An isoleucine within reach of both antibody chains sits at the center of a largely helical site on the target, an OsmC family protein from Actinomycetes. The binder is an antibody Fv. All structures and outcomes described here are computed, and none has been measured.

Target sequence: MGYAACFGTTLALLGQRGKLRADDAEIDSSVTLIPTDGGRFELGVDLRISLPSVTGEQAVGLVETAHQICPYSNATRGNIDVTLVVNGTRL

Starting design: VH: EVKLVESGGGLVKPGGSLKLSCAASGFTFSKYMMSWVRQTPEKRLEWVATIGPSGVHIYSLDSVKGRFTFFRDNARNTLYLQMSSLRSEDTAMYFCSRVGDYLSLDYWGQGTLVTVSS VL: DVLMTQTPLSLPVGLGDQASISCRSSQSVDFMPGLTLFEWYLQKPGQSPKLLIYKASDRFSGVPDRFSGSGSGTDFTLKISRVEAEDLGVYYCFQPLHYPYTFGGGTKLEIK

A model of the two together, with the target as the first chain:
């Protein structure tokens, strides 16, 4: 199970509790190598989240909360640059 | 070192207003959700509000909606709580806290006291 | 709202004793299998609360291993294997899963 799958499960569960349909989320993840000084690389992760049934501030809140609960998000916090895009809006 | 310092508390009469501040340092403030928690004179803890990293999404107790406004200034690393229409039951020590992994409240300030008394 | 009921309200102990504090929630605080959103905080006299335990059983950074949390669903326990003077204060449980987020009423750990 990868980051996108775990994040999607987290969204679906949060949606259930908040009576928002989030089980139809589509998540594309990508991992990039980010050049740093001295010829080294760091990892970056982009999560692009489509929530077709949730809009506006509710979609932002759902994704932000999922990012605090998802084990992959908690494992990367402070170490890896994770960029979240929800319904086309970069957070 | 993560540090949070609240200020702006004081004595006010019912119906009055206060603006609380929480100055943050030692971490990238704009990447963290932040919360306000209050402690009553009876020592009960009550979660008041949580605000997302960008300030877009705000959750708060129903009992303070319409009276308390929550916002943040990420350029100044400061969290704010504007209180109005204060009631005696709002009397409490107000803490700001950072929201860490798994929605934990991992770092707290020392608090600022709000006393609402006629 | 989820009611968090702590027992006992006051727990007198001798230094070096084991202490056990219970918290029961009115609804399950399991988010998914293997992931429970439940926390313990300690407030020492004159201080702000400090995070001890998250995910029901994980110790926060710097918390001594004499503290252990356990439980799932609705029943949770904090154990202190050998109480030290710096452990005295009020312990609060907290659930950050169900809106509004709620604390227990507190358990005061004090010297008998």

Numbering is sequential along each chain. Binder residues are marked heavy-chain or light-chain, and unmarked residues belong to the target. Initially, CDR-L1 covers the central Ile69 together with Thr10, Leu13, Leu14 and Arg17. CDR-H3 meets Thr65, Gln68, Ile69, Asn74 and Arg77, while CDR-H2 lies along the helix from Glu57 to Glu64. Each variant is compared with its parent, the best design so far.

The first variant combines heavy-chain Y32R, at a tyrosine resting against Arg77, with light-chain L97E, at a leucine against Arg17. Once both are in the sequence, predicted affinity is higher, and this design becomes the parent. The new glutamate keeps the Arg17 contact and adds a salt bridge, whereas the new arginine only grazes Arg77. A backbone hydrogen bond forms from heavy-chain Gly100 to Gln68, and one from light-chain Asp30 to Arg17 disappears. Charge pairing plausibly helps, although neither replacement is tested alone.

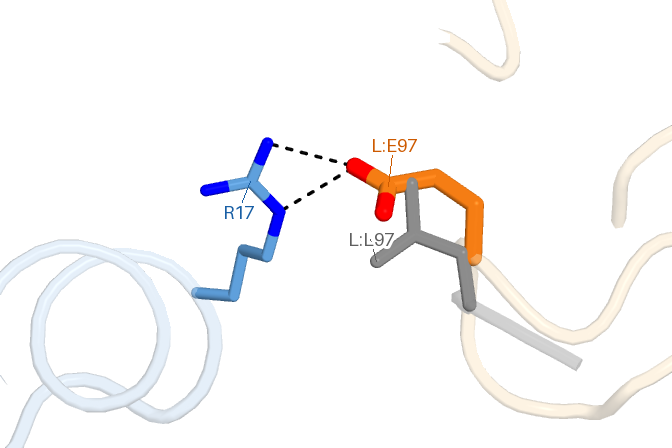
Light-chain L97E is shown beside Arg17, with the old side chain gray, the new one orange and the target blue. Throughout, dashed lines are the polar contacts of just the one model drawn; the text follows the consensus of the predictions, so the two can differ.

Light-chain F31L and L35A alter CDR-L1, where the phenylalanine touches Thr10, Leu13, Leu14, Arg17 and Ile69, and the leucine touches Ile69 and Pro71. For this variant, modelled binding strength persists at about the same level, and the parent is kept. Light-chain Leu31 reaches only Leu13, Leu14 and Arg17, and the alanine makes no stable contact. Neighbors may compensate: light-chain Met32 shifts onto Thr10 and Ile69, and light-chain His98 hydrogen-bonds to Arg17.

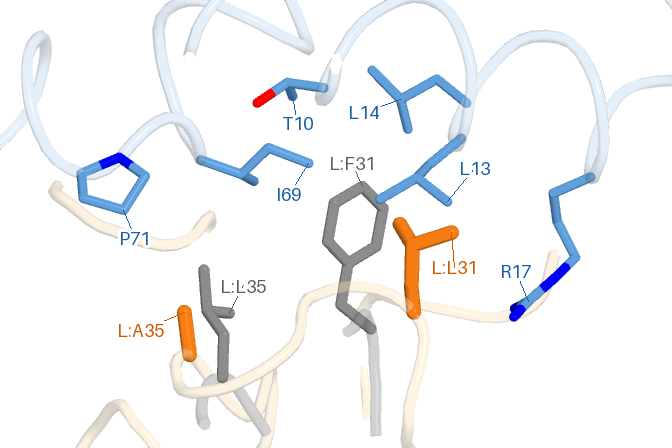
Light-chain F31L and L35A are shown with Thr10, Leu13, Leu14, Arg17, Ile69 and Pro71.

Heavy-chain G100Q and D101Y replace the glycine bonded to Gln68 and an aspartate that touches Asn74 and pairs with Arg77. Their predicted effect on binding is unfavorable. The tyrosine still meets Asn74, but the salt bridge is gone, and the glutamine merely brushes Gln68 and Arg77. Losing these polar links probably accounts for the decline.

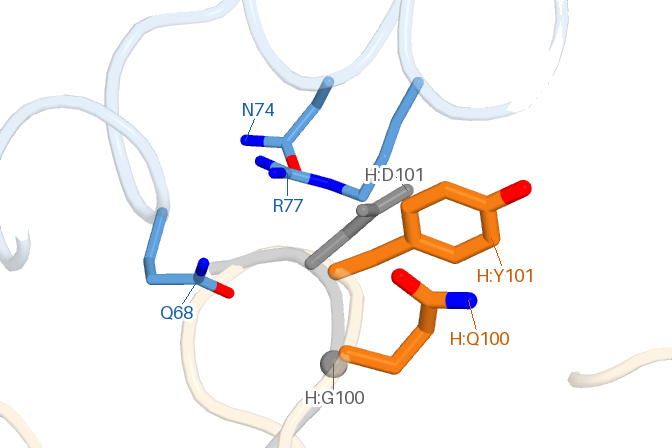
Heavy-chain D101Y and G100Q are shown with Gln68, Asn74 and Arg77.

The next variant joins heavy-chain Y59T and Y102R with light-chain L37F. Heavy-chain Tyr102 lies against Ile69 and Asn74 and shares a backbone-to-backbone hydrogen bond with Gln68; heavy-chain Tyr59 skims Thr65, and the leucine skims Ile69. The prediction is much poorer binding. The threonine makes no lasting contact, the phenylalanine rests on Ile69, and the arginine trades its predecessor's contacts for a hydrogen bond to the Ile69 backbone. Disturbed CDR-H3 anchoring is a likely contributor.

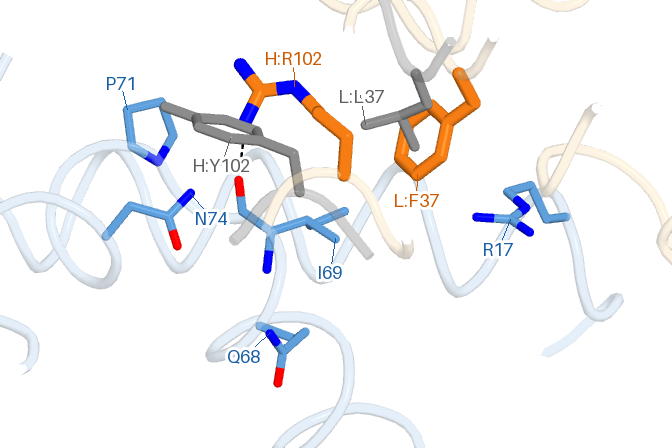
Heavy-chain Y102R and light-chain L37F are shown with Arg17, Gln68, Ile69, Pro71 and Asn74.

Heavy-chain Y59N and L103G change the tyrosine near Thr65 and a leucine nestled against Thr65, Gln68 and Ile69. With both present, the binder's hold is expected to loosen. The asparagine has no stable contact, and the glycine scarcely reaches Gln68. New contacts at Glu64 and Arg77 apparently cannot offset the missing hydrophobic side chain and reduced CDR-L1 contact.

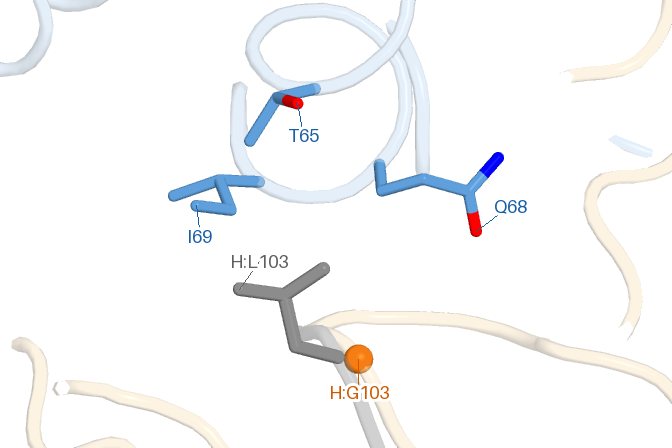
Heavy-chain L103G is shown with Thr65, Gln68 and Ile69.

Heavy-chain V56I, H57L and Y102N replace a valine on Glu57 and Val60, a histidine on Gly61, and the tyrosine on Ile69 and Asn74. When these are made, predicted binding goes up, and all three pass into the parent. The asparagine preserves the Gln68 backbone bond and hydrogen-bonds to Asn74. The isoleucine keeps the valine's contacts while the leucine disengages. Nearby, heavy-chain Met33 and Ser54 engage Glu64, and heavy-chain Ile58 meets Gly61. Either the polar match to Asn74 or a resettled CDR-H2 could explain the gain.

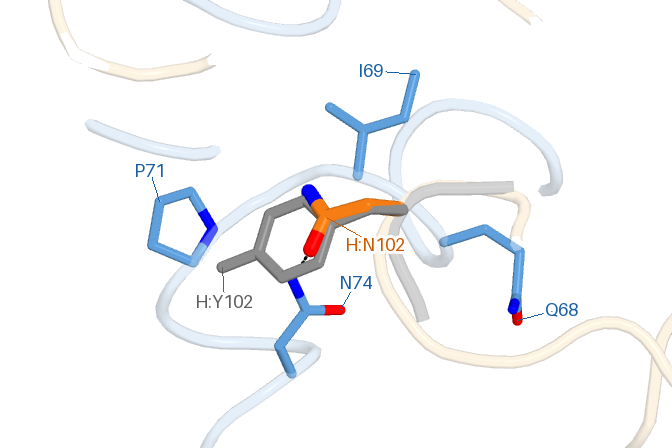
Heavy-chain Y102N is shown with Gln68, Ile69, Pro71 and Asn74.

Heavy-chain P53K replaces a proline against Glu64, and light-chain E97Y replaces the glutamate paired with Arg17. With these in the sequence, computed affinity is lower. Both new residues hydrogen-bond through their backbones to the same partners, and the lysine also reaches Leu91. However, Arg17 loses its salt bridge and its contacts with light-chain Phe31, which probably outweighs those additions.

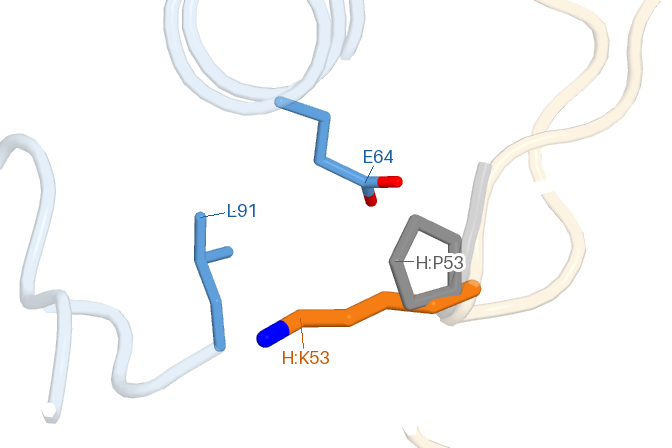
Heavy-chain P53K is shown with Glu64 and Leu91.

Heavy-chain L103F and light-chain F31E change two hydrophobic residues that converge on Ile69. For this variant, predicted binding strength shrinks sharply. No reliable bound arrangement emerges, so any explanation is tentative: the ring may crowd the helix, and the carboxylate would face nonpolar Leu13 and Leu14.

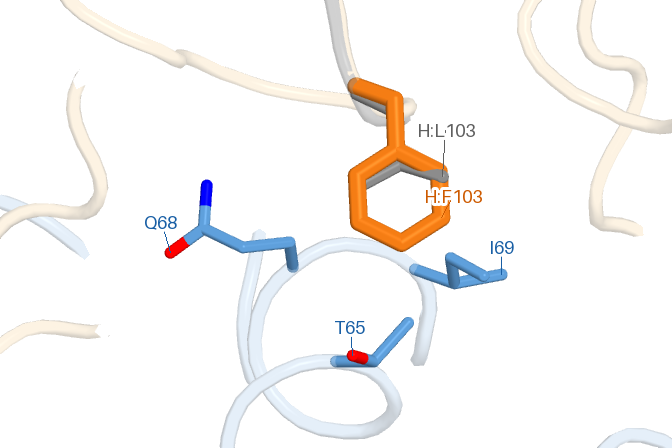
Heavy-chain L103F is overlaid on the parent's pose beside Thr65, Gln68 and Ile69.

Heavy-chain I56L and G100S alter the isoleucine on Glu57 and Val60 and the glycine bonded to Gln68. The computed effect on binding is strongly unfavorable, and the antibody cannot be placed with confidence. Although both replacements are chemically modest, the loops may depend on isoleucine's branching or glycine's backbone freedom.

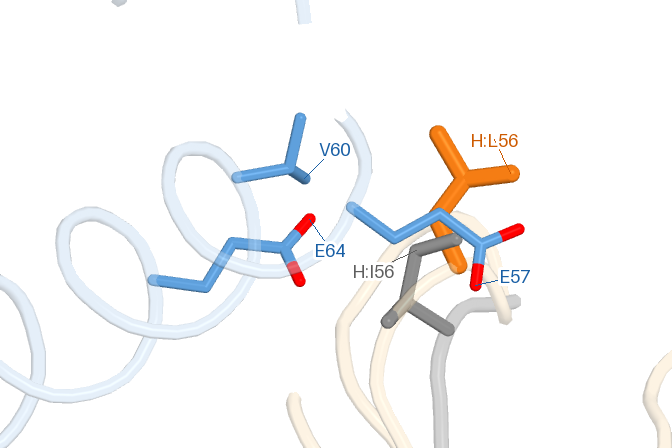
Heavy-chain I56L is overlaid on the parent's pose beside Glu57, Val60 and Glu64.

Heavy-chain N102L removes the asparagine bonded to Asn74, while light-chain D30N and L35I change an aspartate grazing Arg17 and a leucine on Ile69 and Pro71. The net result is far poorer predicted binding. The new leucine retains the Gln68 backbone bond and touches Ile69 but loses Asn74. The isoleucine preserves the earlier packing, the new asparagine is disengaged, and light-chain Phe31 loses its hydrogen bond to Arg17. Nonpolar contact seems a poor substitute for those bonds.

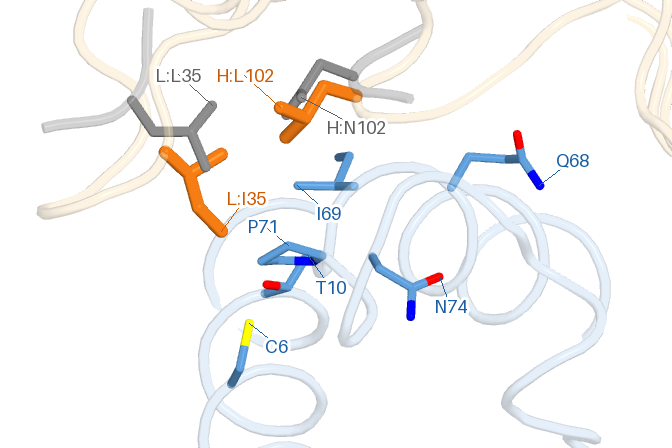
Heavy-chain N102L and light-chain L35I are shown with Cys6, Thr10, Gln68, Ile69, Pro71 and Asn74.

Heavy-chain S54G and N102G strip the side chains from residues that hydrogen-bond to Glu64 and Asn74, respectively. With both present, the modelled hold loosens greatly, and the binding geometry is uncertain. Fewer polar contacts and greater flexibility in two loops are plausible causes.

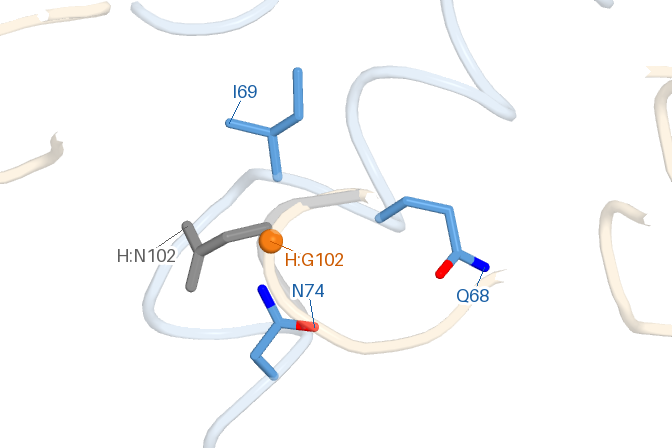
Heavy-chain N102G is shown with Gln68, Ile69 and Asn74.

Heavy-chain P53K and N102Y accompany light-chain F31L, affecting contacts with Glu64, Asn74 and the patch around Leu13, respectively. When all three are made, predicted binding goes down. The lysine stays on Glu64, the tyrosine touches Ile69 and Asn74 without the Asn74 hydrogen bond, and the leucine reaches only Leu13 and Leu14. Heavy-chain Lys31 also loses a salt bridge with Asp81, so the cost may be spread across the interface.

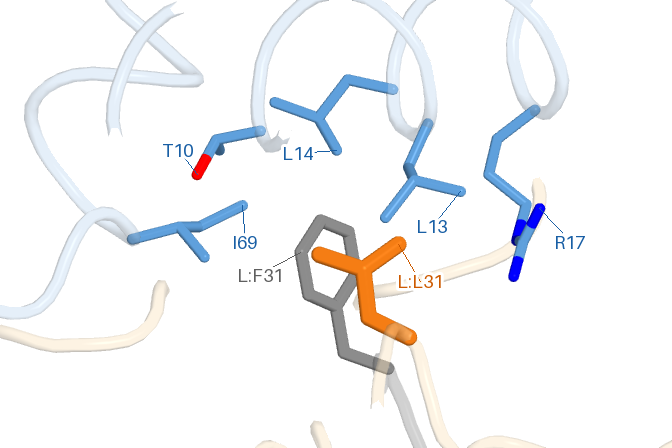
Light-chain F31L is shown with Thr10, Leu13, Leu14, Arg17 and Ile69.

Heavy-chain M33F and P53L, with light-chain E97L, replace a methionine on Glu64 and Gln68, the proline on Glu64, and the acidic partner of Arg17. Once these are in place, expected affinity is much lower. No dependable complex is obtained, but added bulk near Glu64 and an unpaired Arg17 could both contribute.

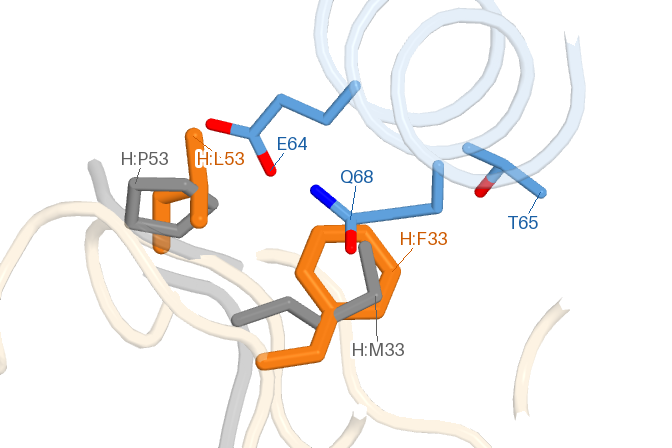
Heavy-chain M33F and P53L are shown with Glu64, Thr65 and Gln68.

Heavy-chain R32Y changes an arginine now close to the like-charged Arg77, and light-chain F31L changes the phenylalanine spanning Leu13 and Ile69. For this pair, computed binding strength shrinks markedly. The tyrosine hardly meets Arg77, the leucine gives up Thr10 and Arg17, light-chain Leu35 leaves Ile69 and Pro71, and heavy-chain Val99 leaves Gln68. Thinner packing may matter, but the contacts do not fully explain so large a drop when F31L is tolerated alongside light-chain L35A.

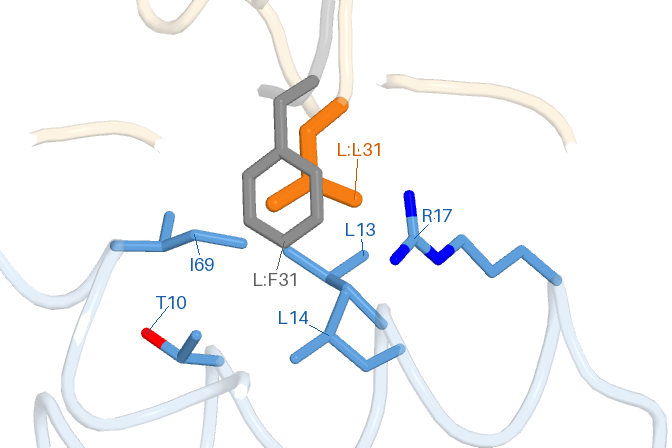
Light-chain F31L is drawn among Thr10, Leu13, Leu14, Arg17 and Ile69.

Heavy-chain M33N and P53A again replace the methionine on Glu64 and Gln68 and the proline on Glu64. Their predicted effect on binding is favorable, and the variant becomes the parent. The asparagine hydrogen-bonds to the Glu64 backbone, the alanine makes only faint contact with that residue, and heavy-chain Ile58 leaves Gly61. This stretch of helix may suit compact residues and a directed hydrogen bond better than nonpolar bulk, though the two contributions cannot be separated.

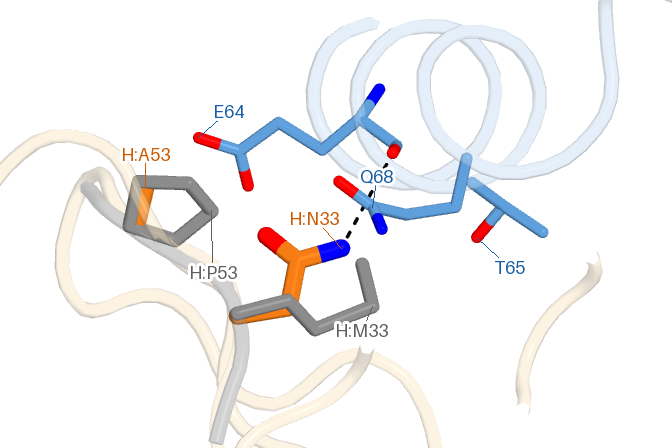
Heavy-chain M33N and P53A are shown with Glu64, Thr65 and Gln68.

Heavy-chain G52R and light-chain L37W enlarge residues that lightly brush Glu64 and Ile69, respectively. The outcome is much poorer predicted binding, with no trustworthy placement of the antibody. One or both positions may lack room for a large side chain, even one whose charge complements Glu64.

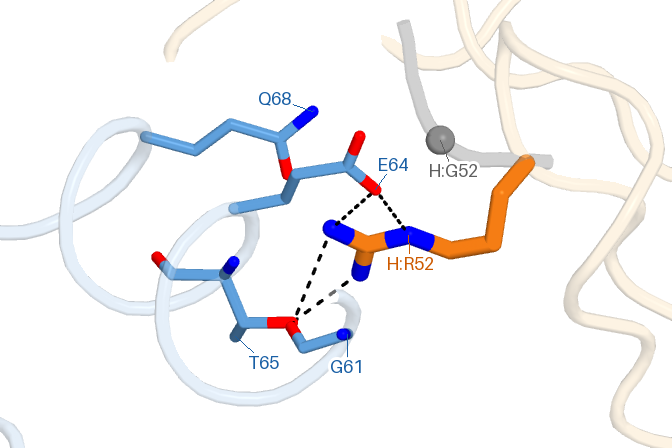
Heavy-chain G52R is shown with Gly61, Glu64, Thr65 and Gln68.

Heavy-chain G52D and L103V, with light-chain D30S, alter the glycine near Glu64, the leucine on Thr65, Gln68 and Ile69, and the aspartate near Arg17. When these are made, modelled binding goes down steeply, and the contacts cannot be assigned reliably. The new aspartate may crowd or repel Glu64, and valine may be too short to fill the leucine's place.

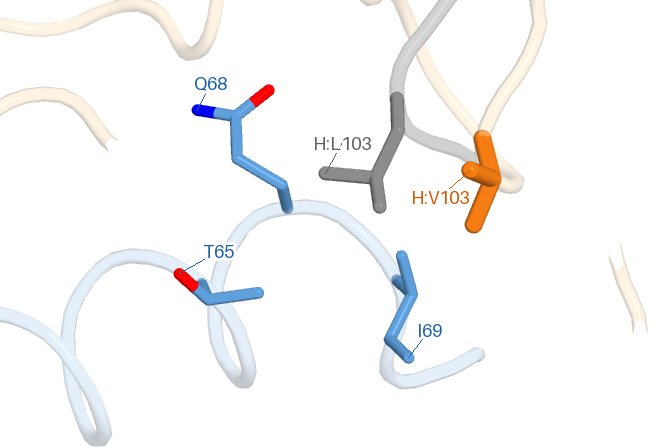
Heavy-chain L103V is shown with Thr65, Gln68 and Ile69.

The best design overall carries heavy-chain Y32R, M33N, P53A, V56I, H57L and Y102N, plus light-chain L97E. It is predicted to bind far better than the starting design, and its interface is modelled with confidence.

Final design: VH: EVKLVESGGGLVKPGGSLKLSCAASGFTFSKRNMSWVRQTPEKRLEWVATIGASGILIYSLDSVKGRFTFFRDNARNTLYLQMSSLRSEDTAMYFCSRVGDNLSLDYWGQGTLVTVSS VL: DVLMTQTPLSLPVGLGDQASISCRSSQSVDFMPGLTLFEWYLQKPGQSPKLLIYKASDRFSGVPDRFSGSGSGTDFTLKISRVEAEDLGVYYCFQPEHYPYTFGGGTKLEIK

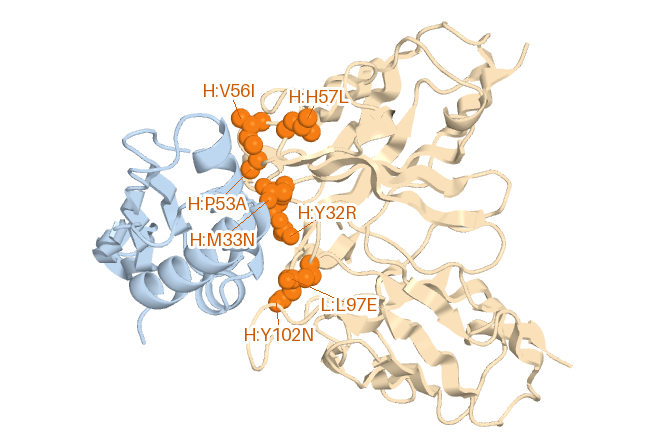
The whole final complex is shown with the target pale blue, the binder pale orange and side chains that differ from the start as orange spheres.

The predictions favor a hydrophobic center surrounded by matched polar groups. Heavy-chain Leu103 supplies a medium-sized nonpolar side chain against Thr65, Gln68 and Ile69. The ring of light-chain Phe31 spans Thr10, Leu13, Leu14, Arg17 and Ile69, supported by light-chain Met32 and Leu35, while heavy-chain Ile56 covers Glu57 and Val60.

Around this center, the favored design pairs light-chain Glu97 with Arg17, heavy-chain Asp101 with Arg77, and heavy-chain Lys31 with Asp81. Short polar residues provide hydrogen bonds: heavy-chain Asn33 and Ser54 to Glu64, and heavy-chain Asn102 to Asn74 and the Gln68 backbone. Heavy-chain Arg32 remains despite the like charge of Arg77, and its own contribution is unresolved.

The predictions disfavor variants that remove the acidic partners of the arginines, replace heavy-chain Gly52 or Gly100, resize heavy-chain Leu103, add bulk beside Glu64, or put charge on the Leu13 and Leu14 patch. Because every variant contains several replacements, these preferences are firmer for the combinations than for any single position.